# Editing an antibody Fv against a Mycobacteriaceae DNA-binding protein

The target is a DNA-binding protein from Mycobacteriaceae: MNTSPPETAGPKEVAAVLHTTEQGLAQMRYRGMGPKFIKVNRKVLYRWSDVNAYLDANTVQRTDGPRGIA

The starting Fv, numbered sequentially along each chain: VH: QVQLQQWGAGLLKPSETLSLTCAVYGGSLRNYAWSWIRQPPGKGLEWIGEINHNGKTYYNPSLKSRVTISVDTSKNQFSLKLSSVTAADTAVYYCARLGMLNGHLTLDNWGQGTLVTVSS VL: DVVMTQSPLSLPVTPGEPASISCRSSQSSVDSNGNSFLDWYLQKPGQSPQLLIYLTSKRASGVPDRFSGSGSGTDFTLKISRVEAEDVGVYYCMQLLTSSLTFGQGTKVEIK

Folding the sequences together gives this model.
């Protein structure tokens, strides 16, 4: 058994991180939304780096205050 | 708040090409799917197709032979072309965003609609 | 070949009374928890459609609790516990599919 931490994860783990379901994650894959993924035979894998890149790309900085505060 | 604004010619003759544009304000095209939906007068909603920011499309099979959806990332816009129109293509056309809401993909933002009339 | 069938297509209502709209899908679309990818949209007169209910039963932001959704598999229901005048319009169910989406025919709710 390898002692290295896994660099990849399955759809179940990634869906949990994204606060969605495996089917919701699959819907994103079919539409070219969400993190990049790897197909090996009939299985789907994600690199954690790609999941993190997706999260980074969707990170927003809060803009101070409502409109009218100059 | 993202806002979708749409425009295009509202009156066409048979055999012409319908061309509509939807501009996205207050958000990016990235990580969403962008849809066109139409509604003939007095009738229901019909999904036409969708595109993502990379240009991947899916089309309603009943319209696929006449439909082209395109994206222009430099202008933050996407567009619909429907060729060889007839009176049956008279409808209000909507653009809409398919986005994630609490882990579920849904049409969470809609344009104002554009009536396109094809004369007889 | 997914077909979404709504019933009734026209629903005249008296304000203060309950209303119920049925939606049947020819194909199930569920997540890993058994929740169905079934939305409800309301199109008020002269307006664009707006999201009302998503994932069968979850209300969108700002939607009053008199609206509720239920169902499973292929059979779904939208209920309005006490109809108000502002609830008039056309209600559509929608099912999200792998590479497409499909609307029901719509149910026109109007005050009689």
């Amino acid at each position: 058994m390898n002692t290295s931490p896994p660099e990849t994860a399955g759809p179940k783990e990634v869906a949990a991180v994204l606060h969605t379901t495996e089917q919701g994650l699959a819907q994103m894959r079919y539409r070219g939304m969400g993190p990049k993924f790897i197909k090996v035979n009939r299985k789907v894998l994600y690199r954690w780096s790609d999941v993190n890149a997706y999260l980074d790309a969707n990170t927003v900085q809060r803009t101070d205050g409502p409109r009218g505060i100059a | 708040q993202v806002q979708l604004q749409q425009w295009g010619a509202g009156l066409l003759k048979p055999s012409e090409t319908l061309s509509l544009t939807c501009a996205v304000y207050g958000g990016s095209l990235r990580n969403y799917a962008w849809s066109w939906i139409r509604q003939p007068p007095g009738k229901g909603l019909e999904w036409i197709g969708e595109i993502n920011h990379n240009g991947k499309t899916y089309y309603n099979p009943s319209l696929k032979s006449r439909v082209t959806i395109s994206v222009d990332t430099s202008k933050n816009q996407f567009s619909l072309k429907l060729s060889s129109v007839t009176a049956a293509d008279t409808a209000v056309y909507y653009c809409a965003r398919l986005g994630m809401l609490n882990g579920h993909l849904t049409l969470d933002n809609w344009g104002q609609g554009t009536l396109v009339t094809v004369s007889s | 070949d997914v077909v979404m069938t709504q019933s009734p297509l026209s629903l005249p209502v008296t304000p203060g009374e309950p209303a119920s709209i049925s939606c049947r899908s020819s194909q199930s679309s569920v997540d890993s928890n058994g929740n169905s990818f079934l939305d409800w949209y309301l199109q008020k007169p002269g307006q664009s459609p707006q999201l009302l209910i998503y994932l069968t039963s979850k209300r969108a932001s700002g939607v009053p609790d008199r609206f509720s959704g239920s169902g499973s598999g292929t059979d779904f229901t939208l209920k309005i516990s006490r109809v108000e005048a502002e609830d008039v319009g056309v209600y559509y169910c929608m099912q999200l599919l792998t590479s497409s989406l499909t609307f029901g025919q719509g149910t026109k709710v109007e005050i009689k």

Every structure and binding outcome described here is a computational prediction, not a measurement.

Round 1. Heavy-chain N31L and A33M with light-chain L97R and T98V render the binder far less potent in the prediction. No reliable pose emerges. Heavy-chain A33 sits beside target R31 and M33, where methionine may be too bulky. The starting design remains the running best.

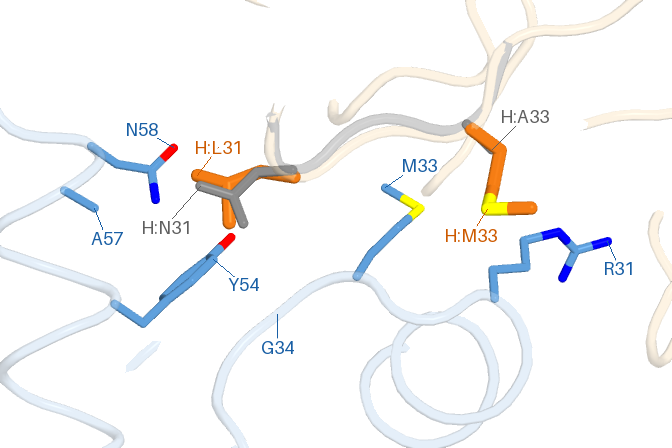
Heavy-chain N31L and A33M overlaid on the earlier pose near target R31, M33 and Y54, with old side chains gray, new ones orange and target residues blue. Here and below, any dashes link polar atoms that lie close in one sampled model; the text follows the consensus of the predictions, so the two can differ.

Round 2. Predicted binding after heavy-chain Y32R and Y58F with light-chain F37L and L96F is worse than that of the running best. Heavy-chain Y58 originally rests on target Y30, and both light-chain residues on target Q27. The variant's placement is too uncertain to show what replaces those contacts.

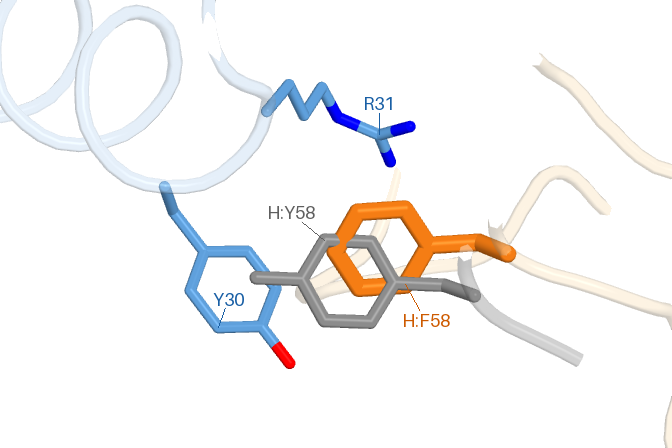
Heavy-chain Y58F beside target Y30 and R31.

Round 3. Engineered into the running best, heavy-chain N31D, Y58N and N102S tighten predicted binding. Heavy-chain D31 still lies against target Y54 and adds a hydrogen bond to target N58 and a salt bridge to target R67. That charge pairing plausibly helps, though no edit is isolated. Heavy-chain N58 keeps contact with target Y30, while heavy-chain S102 only grazes target H19. All three edits carry forward.

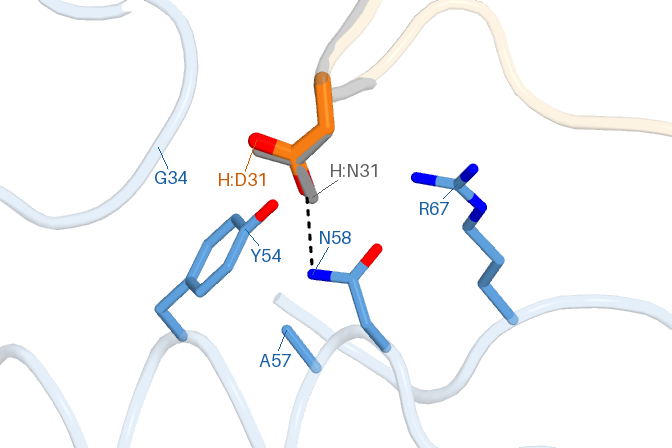
Heavy-chain N31D with target Y54, N58 and R67.

Round 4. Heavy-chain A33N and H104I with light-chain F37Y are a large predicted loss for binding. No dependable pose explains it. As in round 1, a larger residue replaces heavy-chain A33, which hints at limited room beside target R31.

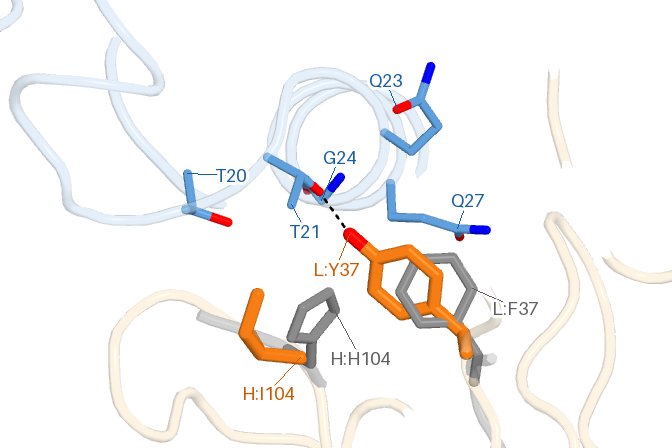
Light-chain F37Y and heavy-chain H104I near target T21, Q23 and Q27.

Round 5. The binder with heavy-chain R30K and light-chain V30I and S100D is expected to bind about as avidly as the running best. The backbone of light-chain I30 gains a hydrogen bond to target Q23, while the third light-chain loop trades contacts around target Y30 and R31. These changes may cancel out, and the edits are not kept.

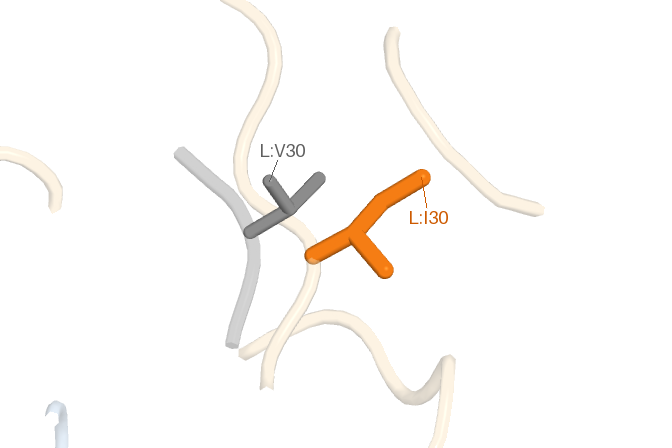
A close view of light-chain V30I.

Round 6. Heavy-chain N52M and K56R with light-chain F37I and L96R make the modelled binder far less potent, with no convincing pose. Heavy-chain N52 hydrogen-bonds to the backbone of target R31, which a methionine side chain is ill suited to do. Arginine at light-chain 96 may also bring unwelcome positive charge near target R31.

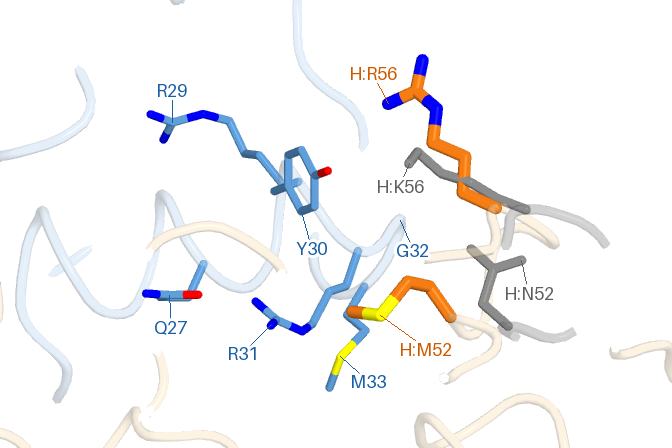
Heavy-chain K56R and N52M overlaid on the earlier pose near target Y30, R31 and G32.

Round 7. After heavy-chain D31Y, N52Q and K56W with light-chain S99H, computed binding is worse than the running best's. Heavy-chain W56 lies against target Y30 and R31, but heavy-chain Y31 gives up the aspartate's bonds to target N58 and R67. The pose shifts, and light-chain L97 and T98 lose their backbone bonds to target R31. The new contacts apparently fail to compensate.

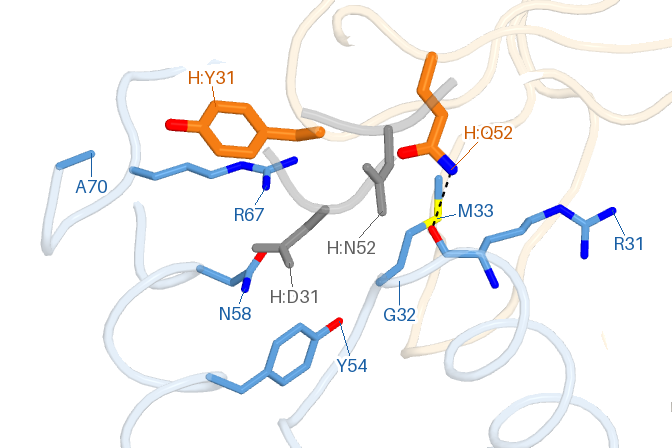
Heavy-chain D31Y and N52Q with target R31, M33, Y54 and R67.

Round 8. Built into the running best, heavy-chain R30D and K56I with light-chain L96V and T98I greatly tighten predicted binding. Light-chain I98 covers target A26, Q27 and Y30, where threonine covered only Y30, suggesting that this helix face suits a larger nonpolar group. Light-chain V96 adds a backbone hydrogen bond to target Q27. Heavy-chain D30 makes one to target R67 and may ease charge repulsion there. The gain comes although heavy-chain D31 loses its salt bridge, now bonding to target G34 and Y54, and heavy-chain I56 lacks lysine's bond to target Y30. All four edits carry forward and share the credit.

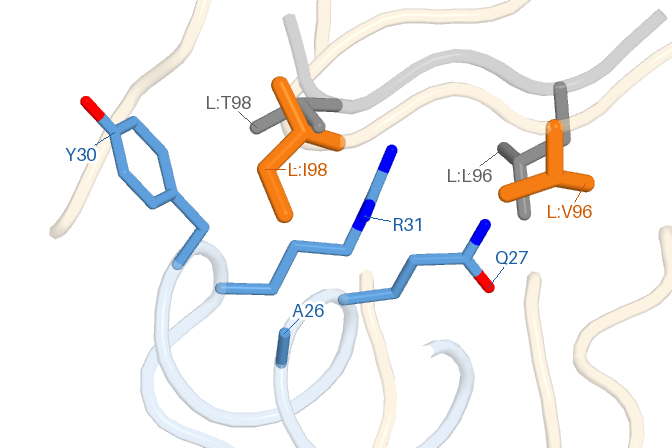
Light-chain T98I and L96V with target A26, Q27, Y30 and R31.

Round 9. Heavy-chain I56K and M100L with light-chain I98L are a large loss for computed binding. Heavy-chain L100 still meets target M28, and heavy-chain K56 only brushes target Y30. Light-chain L98 no longer packs against target Q27, so side-chain shape may matter as well as hydrophobicity.

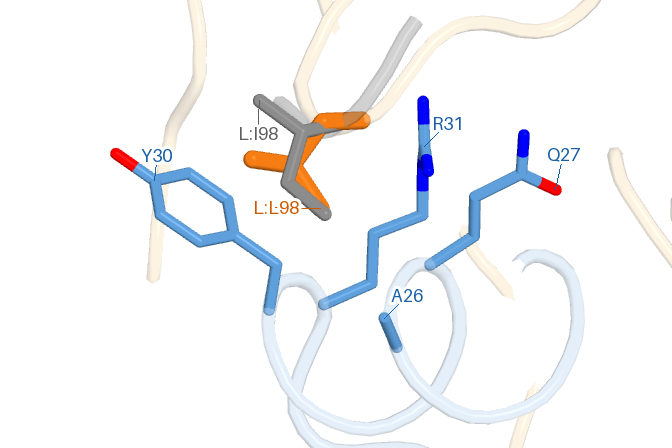
Light-chain I98L beside target A26, Q27 and Y30.

Round 10. With heavy-chain D31Q and N58D and light-chain D31L, the binder is expected to bind far less avidly than the running best. Each edit costs a contact. Heavy-chain Q31 lacks the hydrogen bond to target Y54, and light-chain L31 leaves target T21. Heavy-chain D58 loses the bond to the backbone of target Y30, perhaps because aspartate lacks asparagine's donor group.

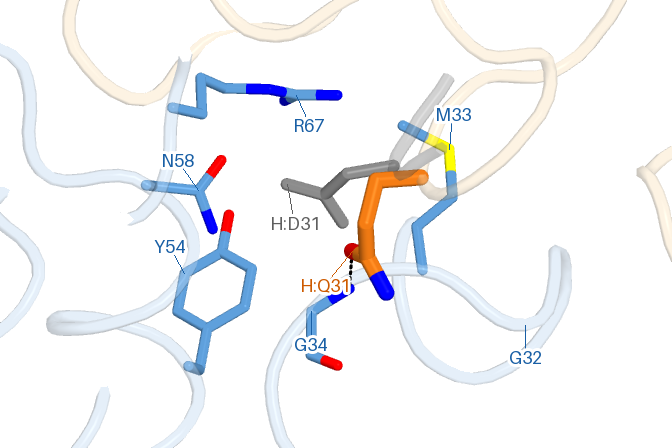
Heavy-chain D31Q near target G34 and Y54.

Round 11. Heavy-chain D31E, A33S and G103A leave the binder far less potent in the prediction. Heavy-chain E31 keeps the charge but rests on target R67, abandoning target G34 and Y54, so length seems to matter. Heavy-chain S33 loses close contact with target R31, while heavy-chain A103 adds packing against target T20.

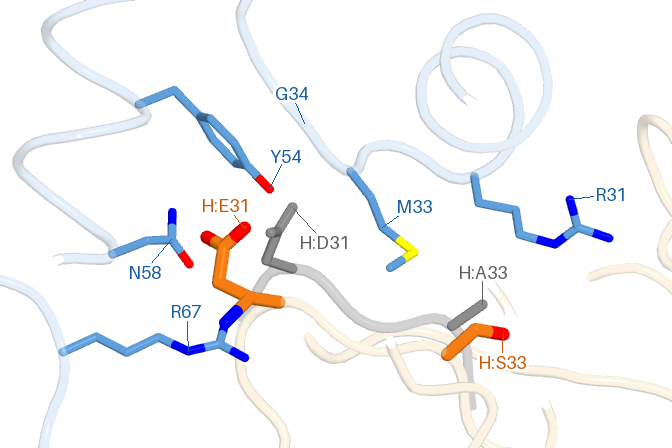
Heavy-chain D31E and A33S with target R31, G34, Y54 and R67.

Round 12. Modelled binding after heavy-chain D31G with light-chain S29L and S99T is far worse than the running best's. Glycine has no side chain to bond with target G34 and Y54. That is a plausible cause, but there is no trustworthy pose to confirm it.

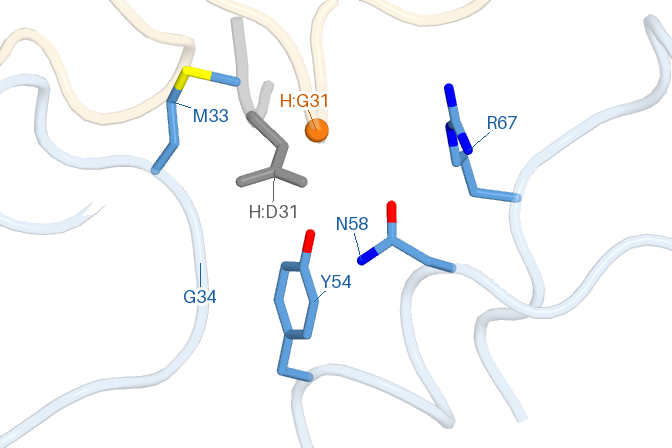
Heavy-chain D31G near target G34 and Y54.

Round 13. Introduced into the running best, heavy-chain D30I, D31N and Y32N with light-chain I98D greatly loosen predicted binding. The heavy-chain loop loses its bonds to target G34, Y54 and R67, gaining one to target N58. Light-chain D98 merely skims the helix face that isoleucine covered, probably a poor setting for a carboxylate.

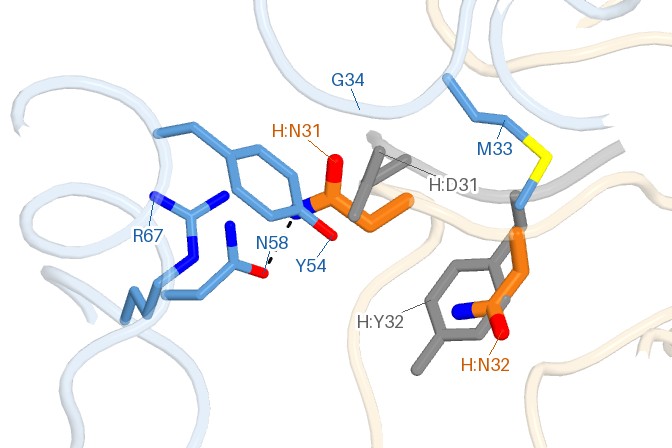
Heavy-chain D31N and Y32N with target Y54, N58 and R67.

Round 14. Heavy-chain D30R, Y32R and L98I are a large predicted loss for binding. Heavy-chain Y32 both packs against and hydrogen-bonds to target R67, whereas arginine puts a like charge beside it, probably repelling it. Heavy-chain R30 loses its bond to the same residue, and heavy-chain I98 scarcely reaches target R31.

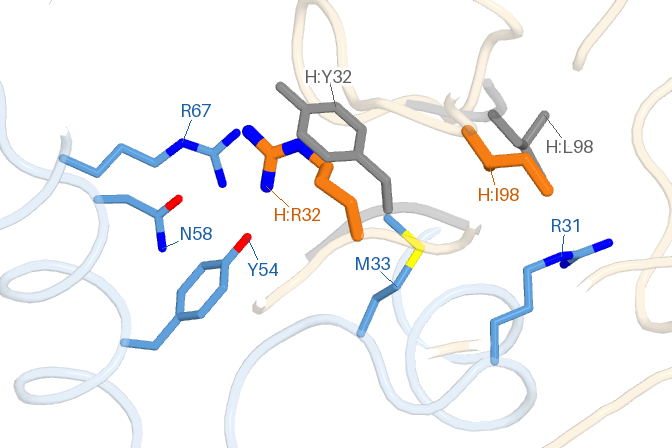
Heavy-chain Y32R and L98I with target R31, M33 and R67.

Round 15. The binder with heavy-chain E50F and light-chain F37T and S99A is expected to bind far less avidly than the running best. No pose is reliable, but the edits remove both the acid that pairs with target R31 and the ring that rests on target Q23. Either could matter.

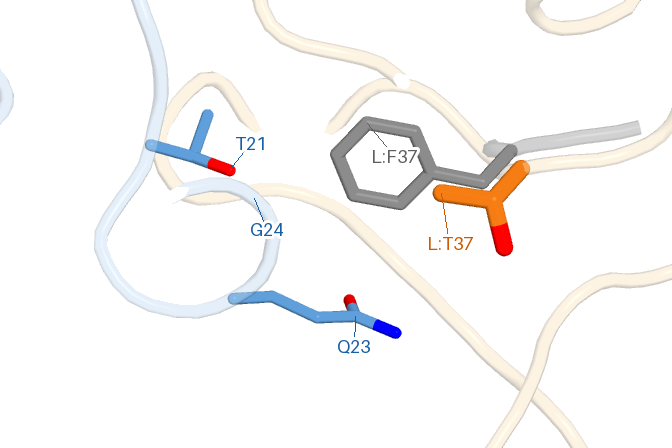
Light-chain F37T overlaid on the earlier pose near target T21, Q23 and G24.

Round 16. Heavy-chain Y32L and G103A with light-chain L97Y render the modelled binder far less potent. Leucine cannot reproduce the hydrogen bond from heavy-chain Y32 to target R67. Heavy-chain G103A also features in the round 11 loss, but without a credible pose the cause stays open.

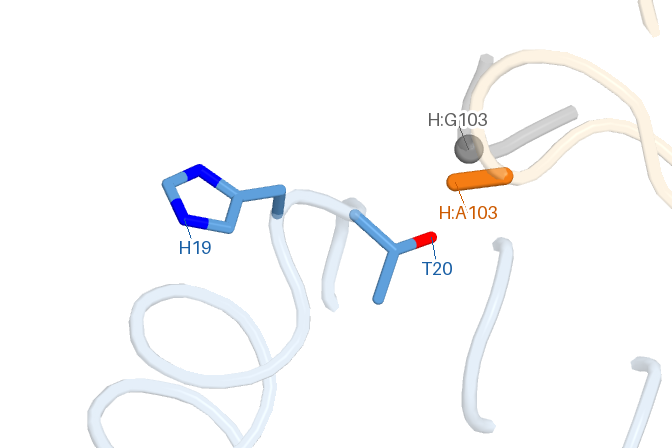
Heavy-chain G103A beside target H19 and T20.

Round 17. Predicted binding after heavy-chain I56K with light-chain F37Y and I98V is far worse than the running best's. Light-chain Y37 gains hydrogen bonds to target T21 and G24, and heavy-chain K56 gains one to target Y30. However, the smaller light-chain V98 releases target A26 and Q27, and heavy-chain N52 and N58 lose bonds to the target backbone. Because round 9 also includes heavy-chain I56K, neither loss can be pinned on light-chain 98 alone.

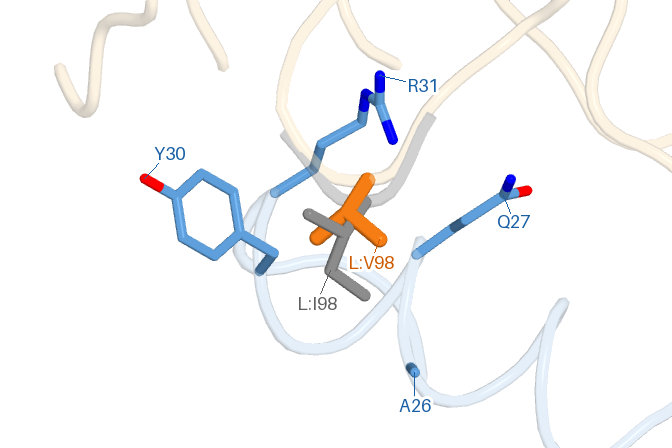
Light-chain I98V beside target A26, Q27 and Y30.

The overall best is the round 8 design, carrying heavy-chain R30D, N31D, K56I, Y58N and N102S with light-chain L96V and T98I. It is predicted to bind far better than the start, with moderate confidence in its interface.

Its sequence: VH: QVQLQQWGAGLLKPSETLSLTCAVYGGSLDDYAWSWIRQPPGKGLEWIGEINHNGITNYNPSLKSRVTISVDTSKNQFSLKLSSVTAADTAVYYCARLGMLSGHLTLDNWGQGTLVTVSS VL: DVVMTQSPLSLPVTPGEPASISCRSSQSSVDSNGNSFLDWYLQKPGQSPQLLIYLTSKRASGVPDRFSGSGSGTDFTLKISRVEAEDVGVYYCMQVLISSLTFGQGTKVEIK

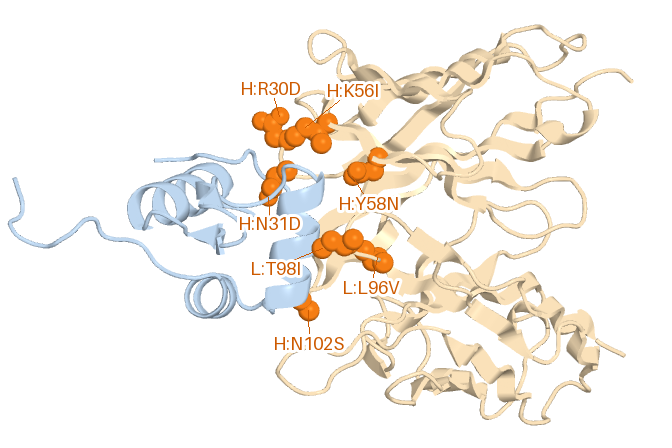
The final complex, with the target pale blue, the binder pale orange and side chains that differ from the start as orange spheres.

What does this target want from a binder? Since the edits come in groups, preferences at single positions are inferences. The predictions favor surrounding target R31 with an acid at heavy-chain 50, a small alanine at heavy-chain 33, leucine at heavy-chain 98 and backbone hydrogen bonds from the third light-chain loop. Asparagines at heavy-chain 52 and 58 hold the adjoining target backbone.

Along the target helix from Q23 to Y30, they favor nonpolar side chains of the right shape: light-chain F37, V96 and I98, and heavy-chain M100 and L105. Toward target G34, Y54 and R67, they favor short acids at heavy-chain 30 and 31, followed by tyrosine at 32.

They disfavor positive charge beside target R67, larger residues at heavy-chain 33, charge at light-chain 98, and replacing heavy-chain D31, E50 or G103 or light-chain F37. Extra hydrogen bonds alone do not ensure better predicted binding when established contacts are lost.